Designing a minibinder against a putative pre-16S rRNA nuclease

The target is a putative pre-16S rRNA nuclease from a Clostridiales bacterium. Its binding site combines a strand and nearby loops with a helical surface.

Target sequence: MQYFRKMGIDYGKARMGVAFSDLSCTIASADHIYKTQTEEKDLQYFKSLIAQKSVNLVVFGLPLNADGTVCEMTEVVQSFANKLKDFANVEVAFQDERYTSFEAEEYLKEAGIKWEKRKELLDKVSAQIILQNYLDEHPKQ

Starting binder, 70 residues: MTVEEYFEYLLRKHRNNRGPVIILSIQYDEFKDDPFSEERMREAREQLSKYLDPEELEEFLRLLREEFGR

Here is the predicted structure of the unmutated complex.
């Protein structure tokens, strides 16, 4: 009876890409870019959005060094995700994002989208790919 | 059928091919967020024509115009 969506986030200091799954949790689609503000405002924004979209899981892209080791941004993302988990009473997960921006760029180029527009779209397409990778690896979540 | 329902149908049809899913998502989002224009319609047609059947493309564009245009 109750249906839930998954949310994908490409976390950034200035901007965050946001994607949602369909109600069957099989297809991810880019939704928007959120301009990062203060941590308090960001948490409140996502708590409201999580409720509005009936989200039960938020998948964060996990930034890592190319060799897979953690970096400063890894800790920043994990800290935010854990705060959101408690603040919004939602589950969180992490998805390796090391190649997501390259993949997003390649899809945008293939579609004929010009560089200036690709730069504008990259974060939300990355969020879509992050979420889609998670869904593909965790069917029926 | 609403444009949202047809959009979801197209996503399901192409769910195993990330290219069209990504471009469909981008185009639908831009129509929701930006002012309607015929230039946006032409851009959508150009970008989606390599992925969608011509009949589906024209139906999607018709529904976009109906929902967001005049």
């Amino acid at each position: 009876m109750q249906y839930f969506r998954k949310m994908g986030i490409d976390y950034g200091k200035a901007r965050m890409g946001v994607a949602f799954s369909d109600l069957s949790c099989t297809i991810a689609s880019a939704d928007h870019i959120y301009k990062t503000q203060t941590e308090e405002k960001d948490l409140q924004y996502f708590k409201s959005l999580i409720a509005q979209k009936s989200v039960n899981l938020v998948v964060f892209g996990l930034p890592l060094n190319a060799d897979g080791t953690v970096c400063e941004m890894t800790e920043v993302v994990q800290s935010f995700a854990n705060k959101l988990k408690d603040f919004a009473n939602v589950e969180v997960a992490f998805q390796d994002e090391r190649y997501t921006s390259f993949e997003a760029e390649e899809y945008l180029k293939e579609a004929g989208i010009k560089w200036e527009k690709r730069k504008e779209l990259l974060d939300k397409v990355s969020a879509q790919i992050i979420l889609q990778n998670y869904l593909d690896e965790h069917p029926k979540q | 059928m609403t444009v949202e329902e047809y959009f979801e149908y197209l996503l399901r049809k192409h769910r195993n091919n990330r290219g069209p899913v990504i471009i469909l998502s981008i185009q639908y989002d831009e129509f929701k967020d930006d002012p309607f224009s015929e230039e946006r319609m032409r851009e959508a047609r150009e970008q989606l024509s390599k992925y969608l059947d011509p009949e589906e493309l024209e139906e999607f564009l018709r529904l976009l115009r109906e929902e967001f245009g005049r």

Binder helix 2 initially sets Ile22, Ile23 and Ile26 against the target's helices, flanked by salt bridges from Arg18, Asp29 and Glu30. Helix 1 covers target Ile27, and helix 3 reaches target Glu110 and Ile113.

All structures and outcomes here come from comparing computed models, not from measurement. Each step mutates the template, the best design so far, and only a predicted gain replaces it.

1. Gly19Phe + Val21Leu + Tyr51His gives a large predicted loss. Phe19 lies against target Tyr107, Glu110 and Ala111, where glycine only grazed Tyr107, while binder positions 21 and 51 remain marginal. The added contact does not explain the loss, and no single mutation can be blamed.

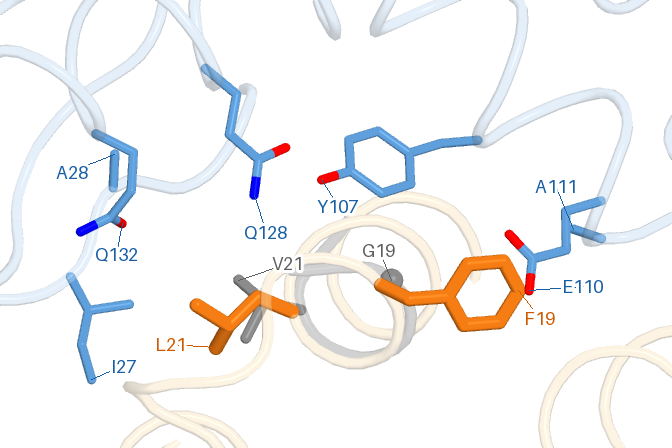
Gly19Phe and Val21Leu near target Ile27, Tyr107 and Glu110, with old side chains gray, new ones orange and target residues blue. Dashes in these pictures mark polar contacts in a single prediction; only those that persist from model to model count as bonds in the text.

2. Asp29Ser lowers predicted affinity. The salt bridge to target Lys124 becomes a hydrogen bond, and the binder shifts, drawing its Ile22 away from target Val125. Serine may offer too little here to make up for the lost charge.

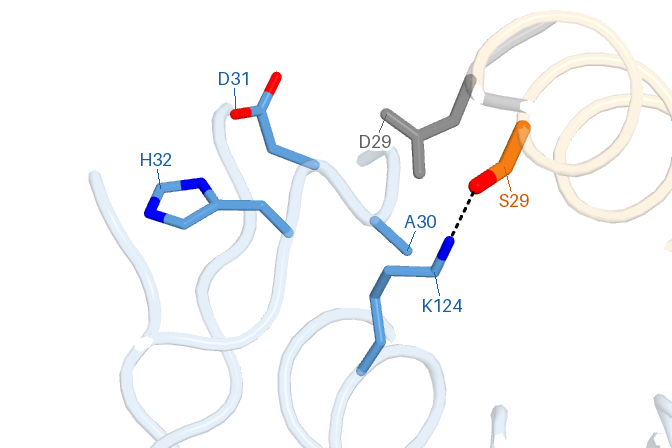
Asp29Ser beside target Asp31 and Lys124.

3. With Ile22Tyr + Lys50Met, predicted affinity is much lower. Tyr22 keeps target Tyr107 and Ile129 but trades Val125 for Ala104. Met50 still touches target Glu110, without lysine's salt bridge or backbone hydrogen bond. Either an ill-fitting ring or the lost polar bonds could be responsible.

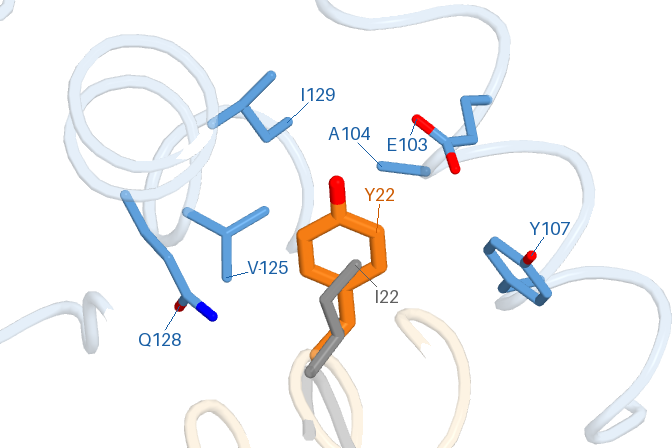
Ile22Tyr among target Ala104, Tyr107, Val125 and Ile129.

4. Asp29Thr brings a predicted gain and is carried forward. Like serine, threonine replaces the salt bridge to target Lys124 with a hydrogen bond, but it also rests against target Asp31. Its extra methyl group plausibly improves the fit in this template.

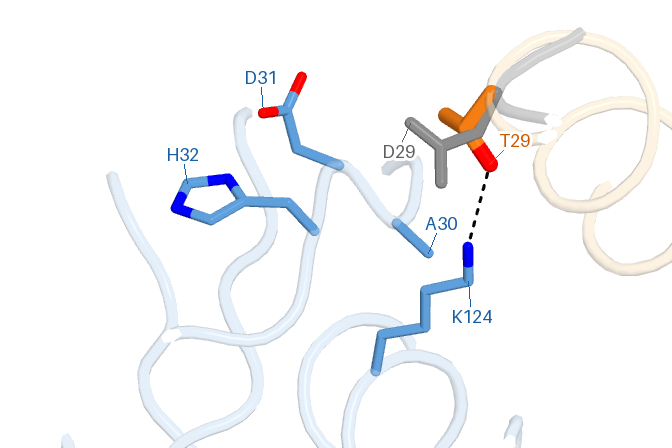
Asp29Thr beside target Asp31 and Lys124.

5. Asp34His causes a large predicted loss. This loop position, previously without a stable contact, now hydrogen-bonds to target Glu120. The binder moves, however, and its Arg12 and Arg15 leave target Ile27 while its Arg18 loses a salt bridge to target Glu103. The rearrangement seems to cost more than the new bond repays.

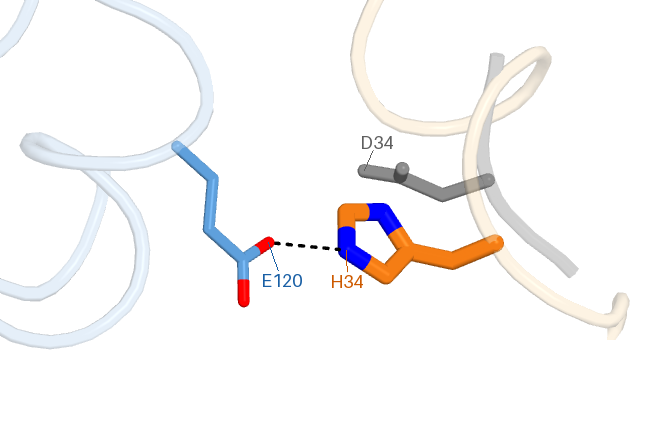
Asp34His near target Glu120, with the old binder overlaid on the new pose.

6. Arg12Gln + Thr29Ser makes predicted affinity much lower. Gln12 gives up arginine's contact with target Ile27, and binder Ser29 keeps the hydrogen bond to target Lys124 but no longer leans on Asp31. The binder also shifts, perhaps because both helices have lost support.

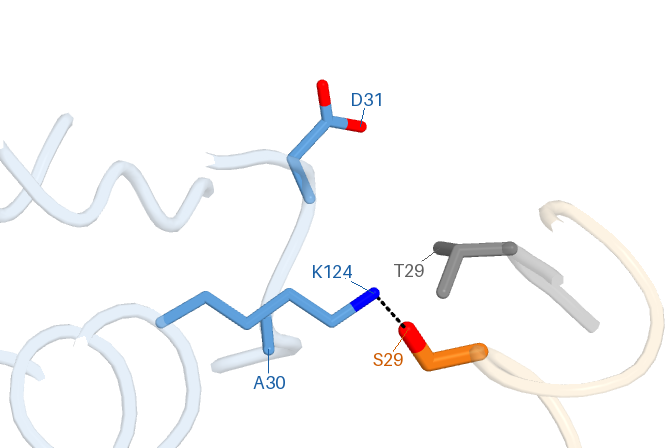
Thr29Ser with target Ala30, Asp31 and Lys124.

7. Arg15Val produces a large predicted loss. Valine touches target Ile27 just as arginine does, so the contacts leave this result unexplained.

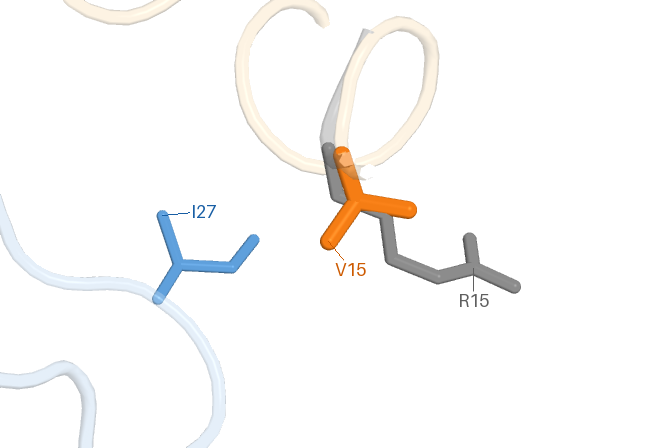
Arg15Val next to target Ile27.

8. Glu8Tyr leaves predicted affinity about the same. The ring settles against target Asp22, whereas glutamate has no lasting partner in this template. An added contact need not improve a design, and the template keeps Glu8.

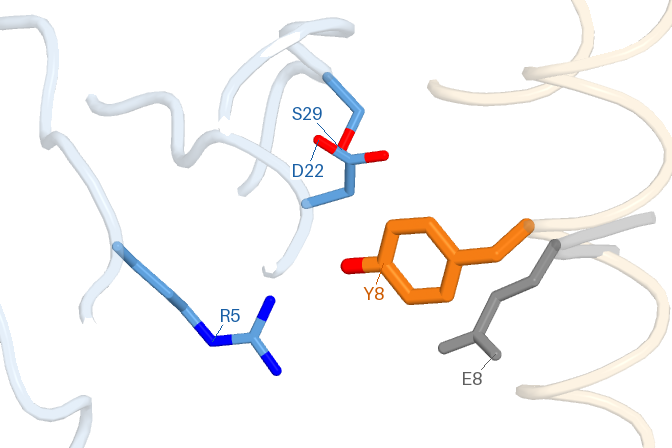
Glu8Tyr near target Arg5, Asp22 and Ser29.

9. Arg15Trp + Ser25Gln + Lys50Tyr leads to a large predicted loss. In the template, Arg15 meets target Ile27, Ser25 meets target Ser29, and Lys50 skims the surface around target Glu110. The mutant cannot be placed reliably, so its contacts are unknown. Crowding at binder position 25 is one possibility.

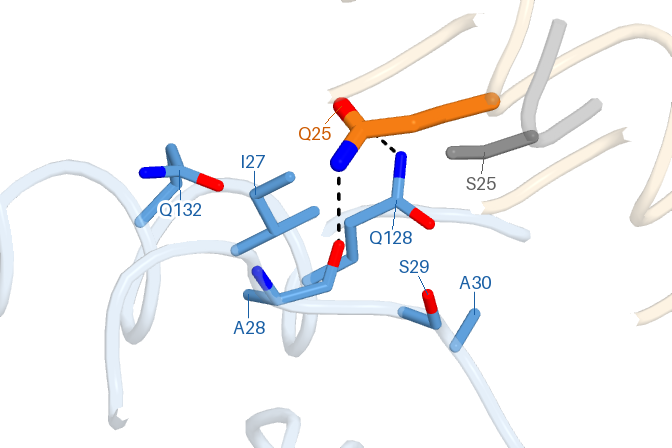
Ser25Gln with target Ser29, Ala30 and Gln128.

10. For Gly19Gln + Asp33Tyr, predicted affinity is higher, and both mutations enter the template. Gln19 lies along target Tyr107 and Glu110 and hydrogen-bonds to the Tyr107 backbone, where glycine made little contact. Tyr33 replaces an acid that only brushed target Asp31, hydrogen-bonding to that residue and covering both it and His32. Either may help by pairing close fit with a polar bond. Elsewhere, binder Arg12 and Arg15 loosen from target Ile27, while binder Glu4 pairs with target Arg5.

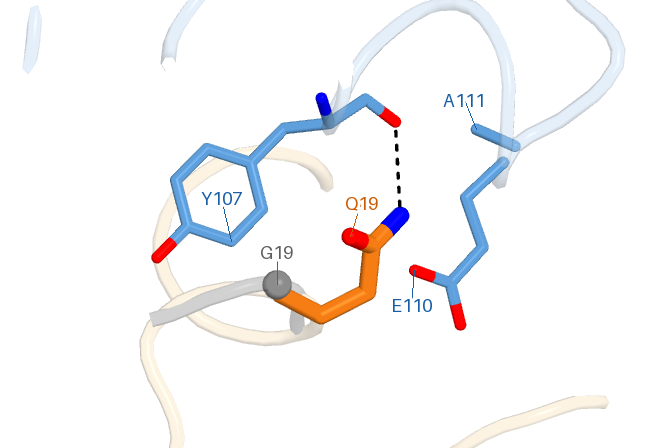
Gly19Gln beside target Tyr107, Glu110 and Ala111.

11. Glu8Tyr + Ser49Ala makes no real difference to predicted affinity. Tyr8 retains contact with target Asp22, but the salt bridges from binder Glu8 and Glu4 to target Arg5 disappear, suggesting that they are dispensable. Binder position 49 stays off the interface.

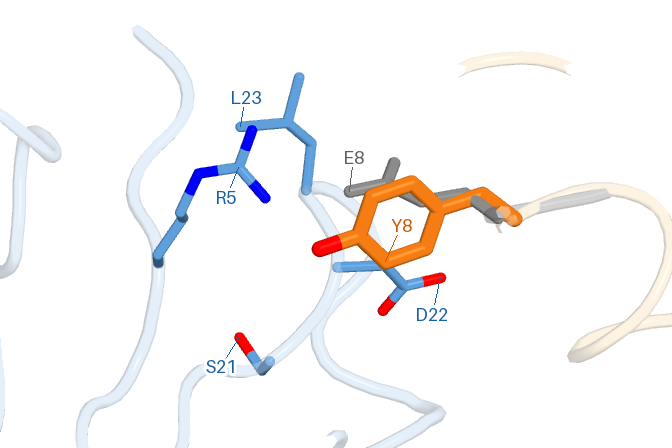
Glu8Tyr near target Arg5 and Asp22.

12. After Arg15Lys + Gln47Glu, predicted affinity is essentially unchanged. Lys15 preserves the positive charge and a glancing contact with target Ile27. Glu47 cannot donate glutamine's hydrogen bond to the backbone of target Ala111, a bond that appears to matter little.

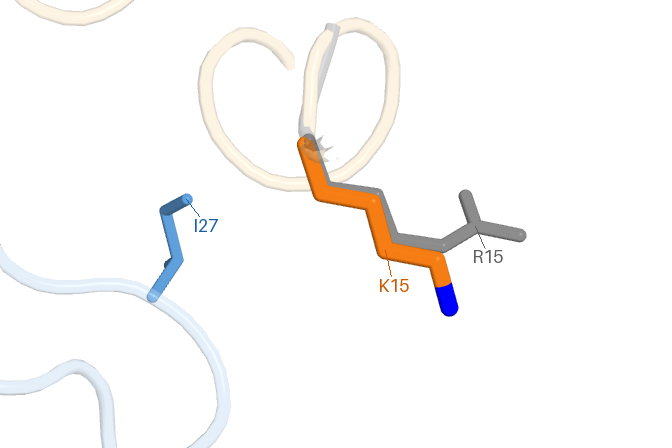
Arg15Lys next to target Ile27.

13. Glu30Arg + Lys32Arg results in a predicted loss. Arg32 behaves like lysine, pairing with target Asp31 while lying near target Lys53. The charge reversal at binder position 30 removes the salt bridge to target Lys117, making it the likelier cause, though it is not tested alone.

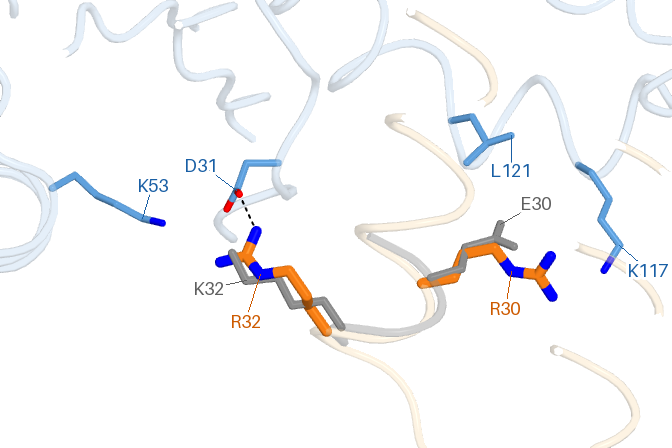
Glu30Arg and Lys32Arg with target Asp31, Lys53 and Lys117.

14. Phe7Tyr + Ser25Thr + Glu30Gln sharply lowers predicted affinity. Tyr7 largely withdraws from target Ser29. Thr25 still touches target Gln128 but lacks serine's hydrogen bond to it and its fit against target Ser29 and Ala30. Gln30 meets target Leu121 instead of pairing with Lys117. Any of these could contribute.

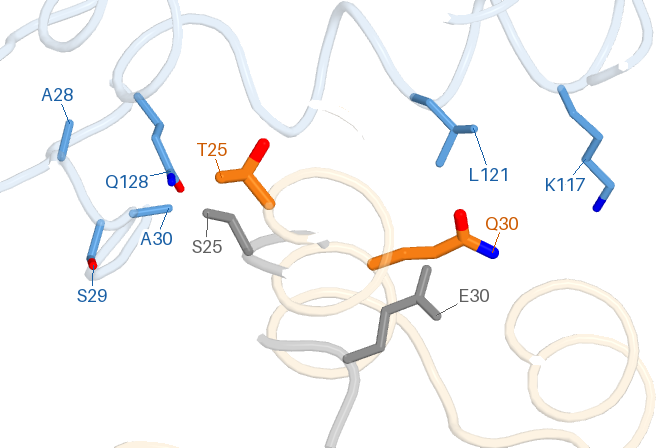
Ser25Thr and Glu30Gln among target Ser29, Lys117, Leu121 and Gln128.

15. Arg12Glu gives a predicted loss. In this template Arg12 forms a salt bridge with target Asp22, so the mutation puts acid beside acid. Repulsion probably unsettles helix 1, whose salt bridges to target Arg5 also vanish.

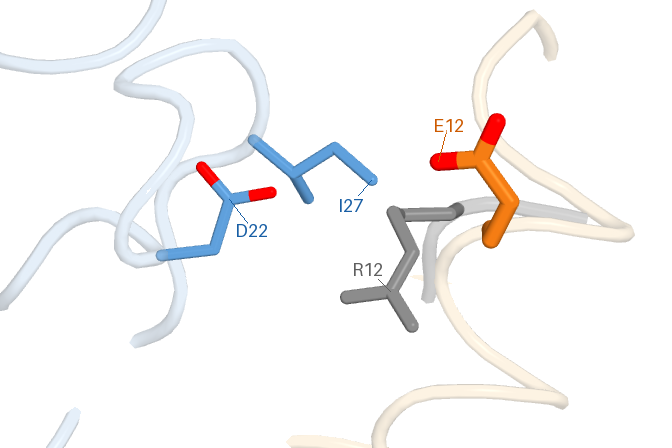
Arg12Glu near target Asp22 and Ile27.

16. Glu8Tyr + Thr29Ser + Glu46Arg yields a predicted gain, and all three are carried forward. Tyr8 stays against target Asp22 without glutamate's bridge to Arg5, and position 46 remains out of contact. Binder Ser29 keeps its bond to target Lys124 and swaps threonine's packing against Asp31 for a hydrogen bond to that residue's backbone. Binder Ser25 adds a hydrogen bond to target Ser29. These new bonds may explain the contrast with steps 2 and 6, but no mutation is isolated.

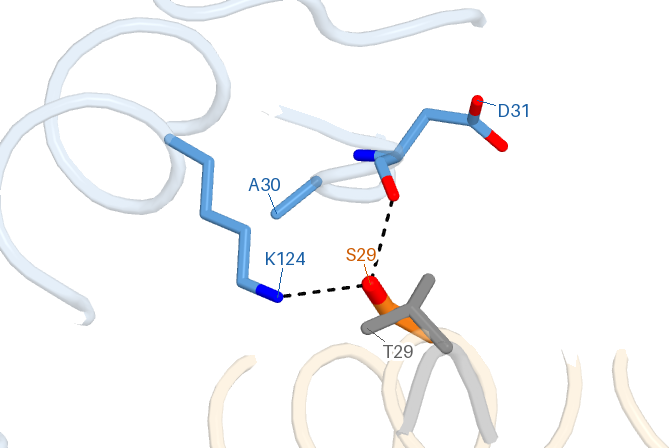
Thr29Ser beside target Ala30, Asp31 and Lys124.

17. With Tyr8Glu + Arg15Lys + Tyr33His, the predicted loss is large. Glu8 hydrogen-bonds to target Ser24 but brings its charge close to Asp22, which loses its bridge to binder Arg12. Lys15 drifts from target Ile27. His33 bonds to the backbone of target Asp31 without tyrosine's cover of Asp31 and His32. Similar exchanges at binder positions 8 and 15 were neutral earlier, pointing tentatively to position 33.

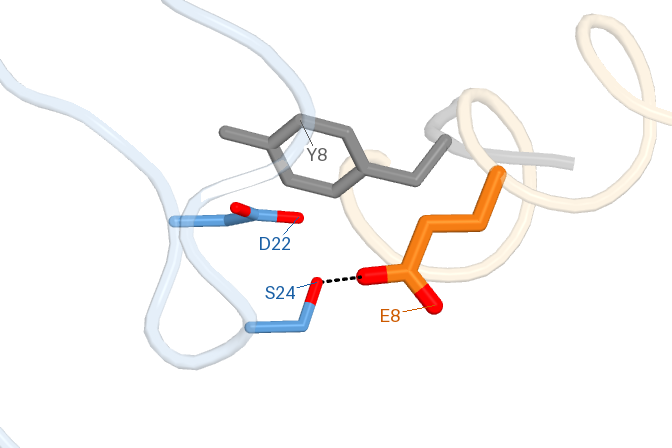
Tyr8Glu near target Asp22 and Ser24, with the old binder overlaid on the new pose.

18. Leu11Met + Arg12Tyr + Gln47Glu holds predicted affinity roughly level. Met11 keeps target Ile27 and also reaches target Ser29. Tyr12 exchanges the salt bridge to target Asp22 for contact with Thr26, and Glu47 again drops the bond to target Ala111. These changes may offset one another.

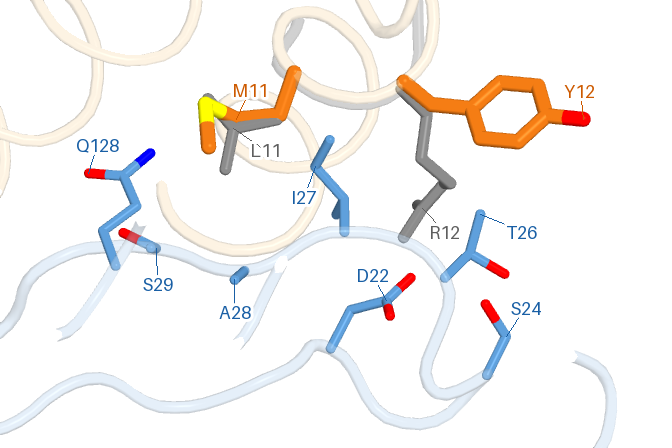
Leu11Met and Arg12Tyr with target Asp22, Thr26, Ile27 and Ser29.

The best design is the template from step 16, with much higher predicted affinity than the start. It carries Glu8Tyr + Gly19Gln + Asp29Ser + Asp33Tyr + Glu46Arg.

Final sequence: MTVEEYFYYLLRKHRNNRQPVIILSIQYSEFKYDPFSEERMREARRQLSKYLDPEELEEFLRLLREEFGR

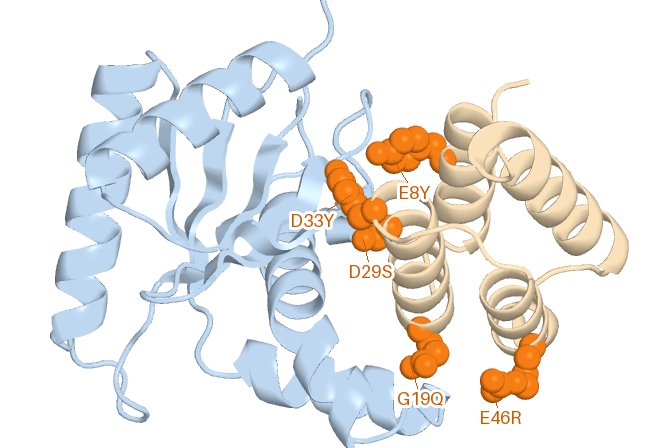
The final complex, with the target pale blue, the binder pale orange and side chains that differ from the start as orange spheres.

The predictions favor an interface carried by binder helix 2. Its aliphatic Ile22, Ile23 and Ile26 cover target Tyr107, Ala111, Leu121, Val125 and Ile129, while its Arg18 and Glu30 complement target Asp136 and Lys117. Gln19 and Tyr33, favored as a pair, combine surface contact with hydrogen bonds. Along the target strand, small hydroxyl side chains suit the binder: serine at 25 and, depending on context, threonine or serine at 29. In helix 1, hydrophobic residues at 7 and 11 meet target Ser29 and Ile27.

The models disfavor an acid at binder position 12, valine at 15 and histidine at 34. Less certainly, because the evidence comes from combined mutations, they also argue against enlarging positions 22 or 25, removing the negative charge at 30, or replacing Tyr33 with histidine.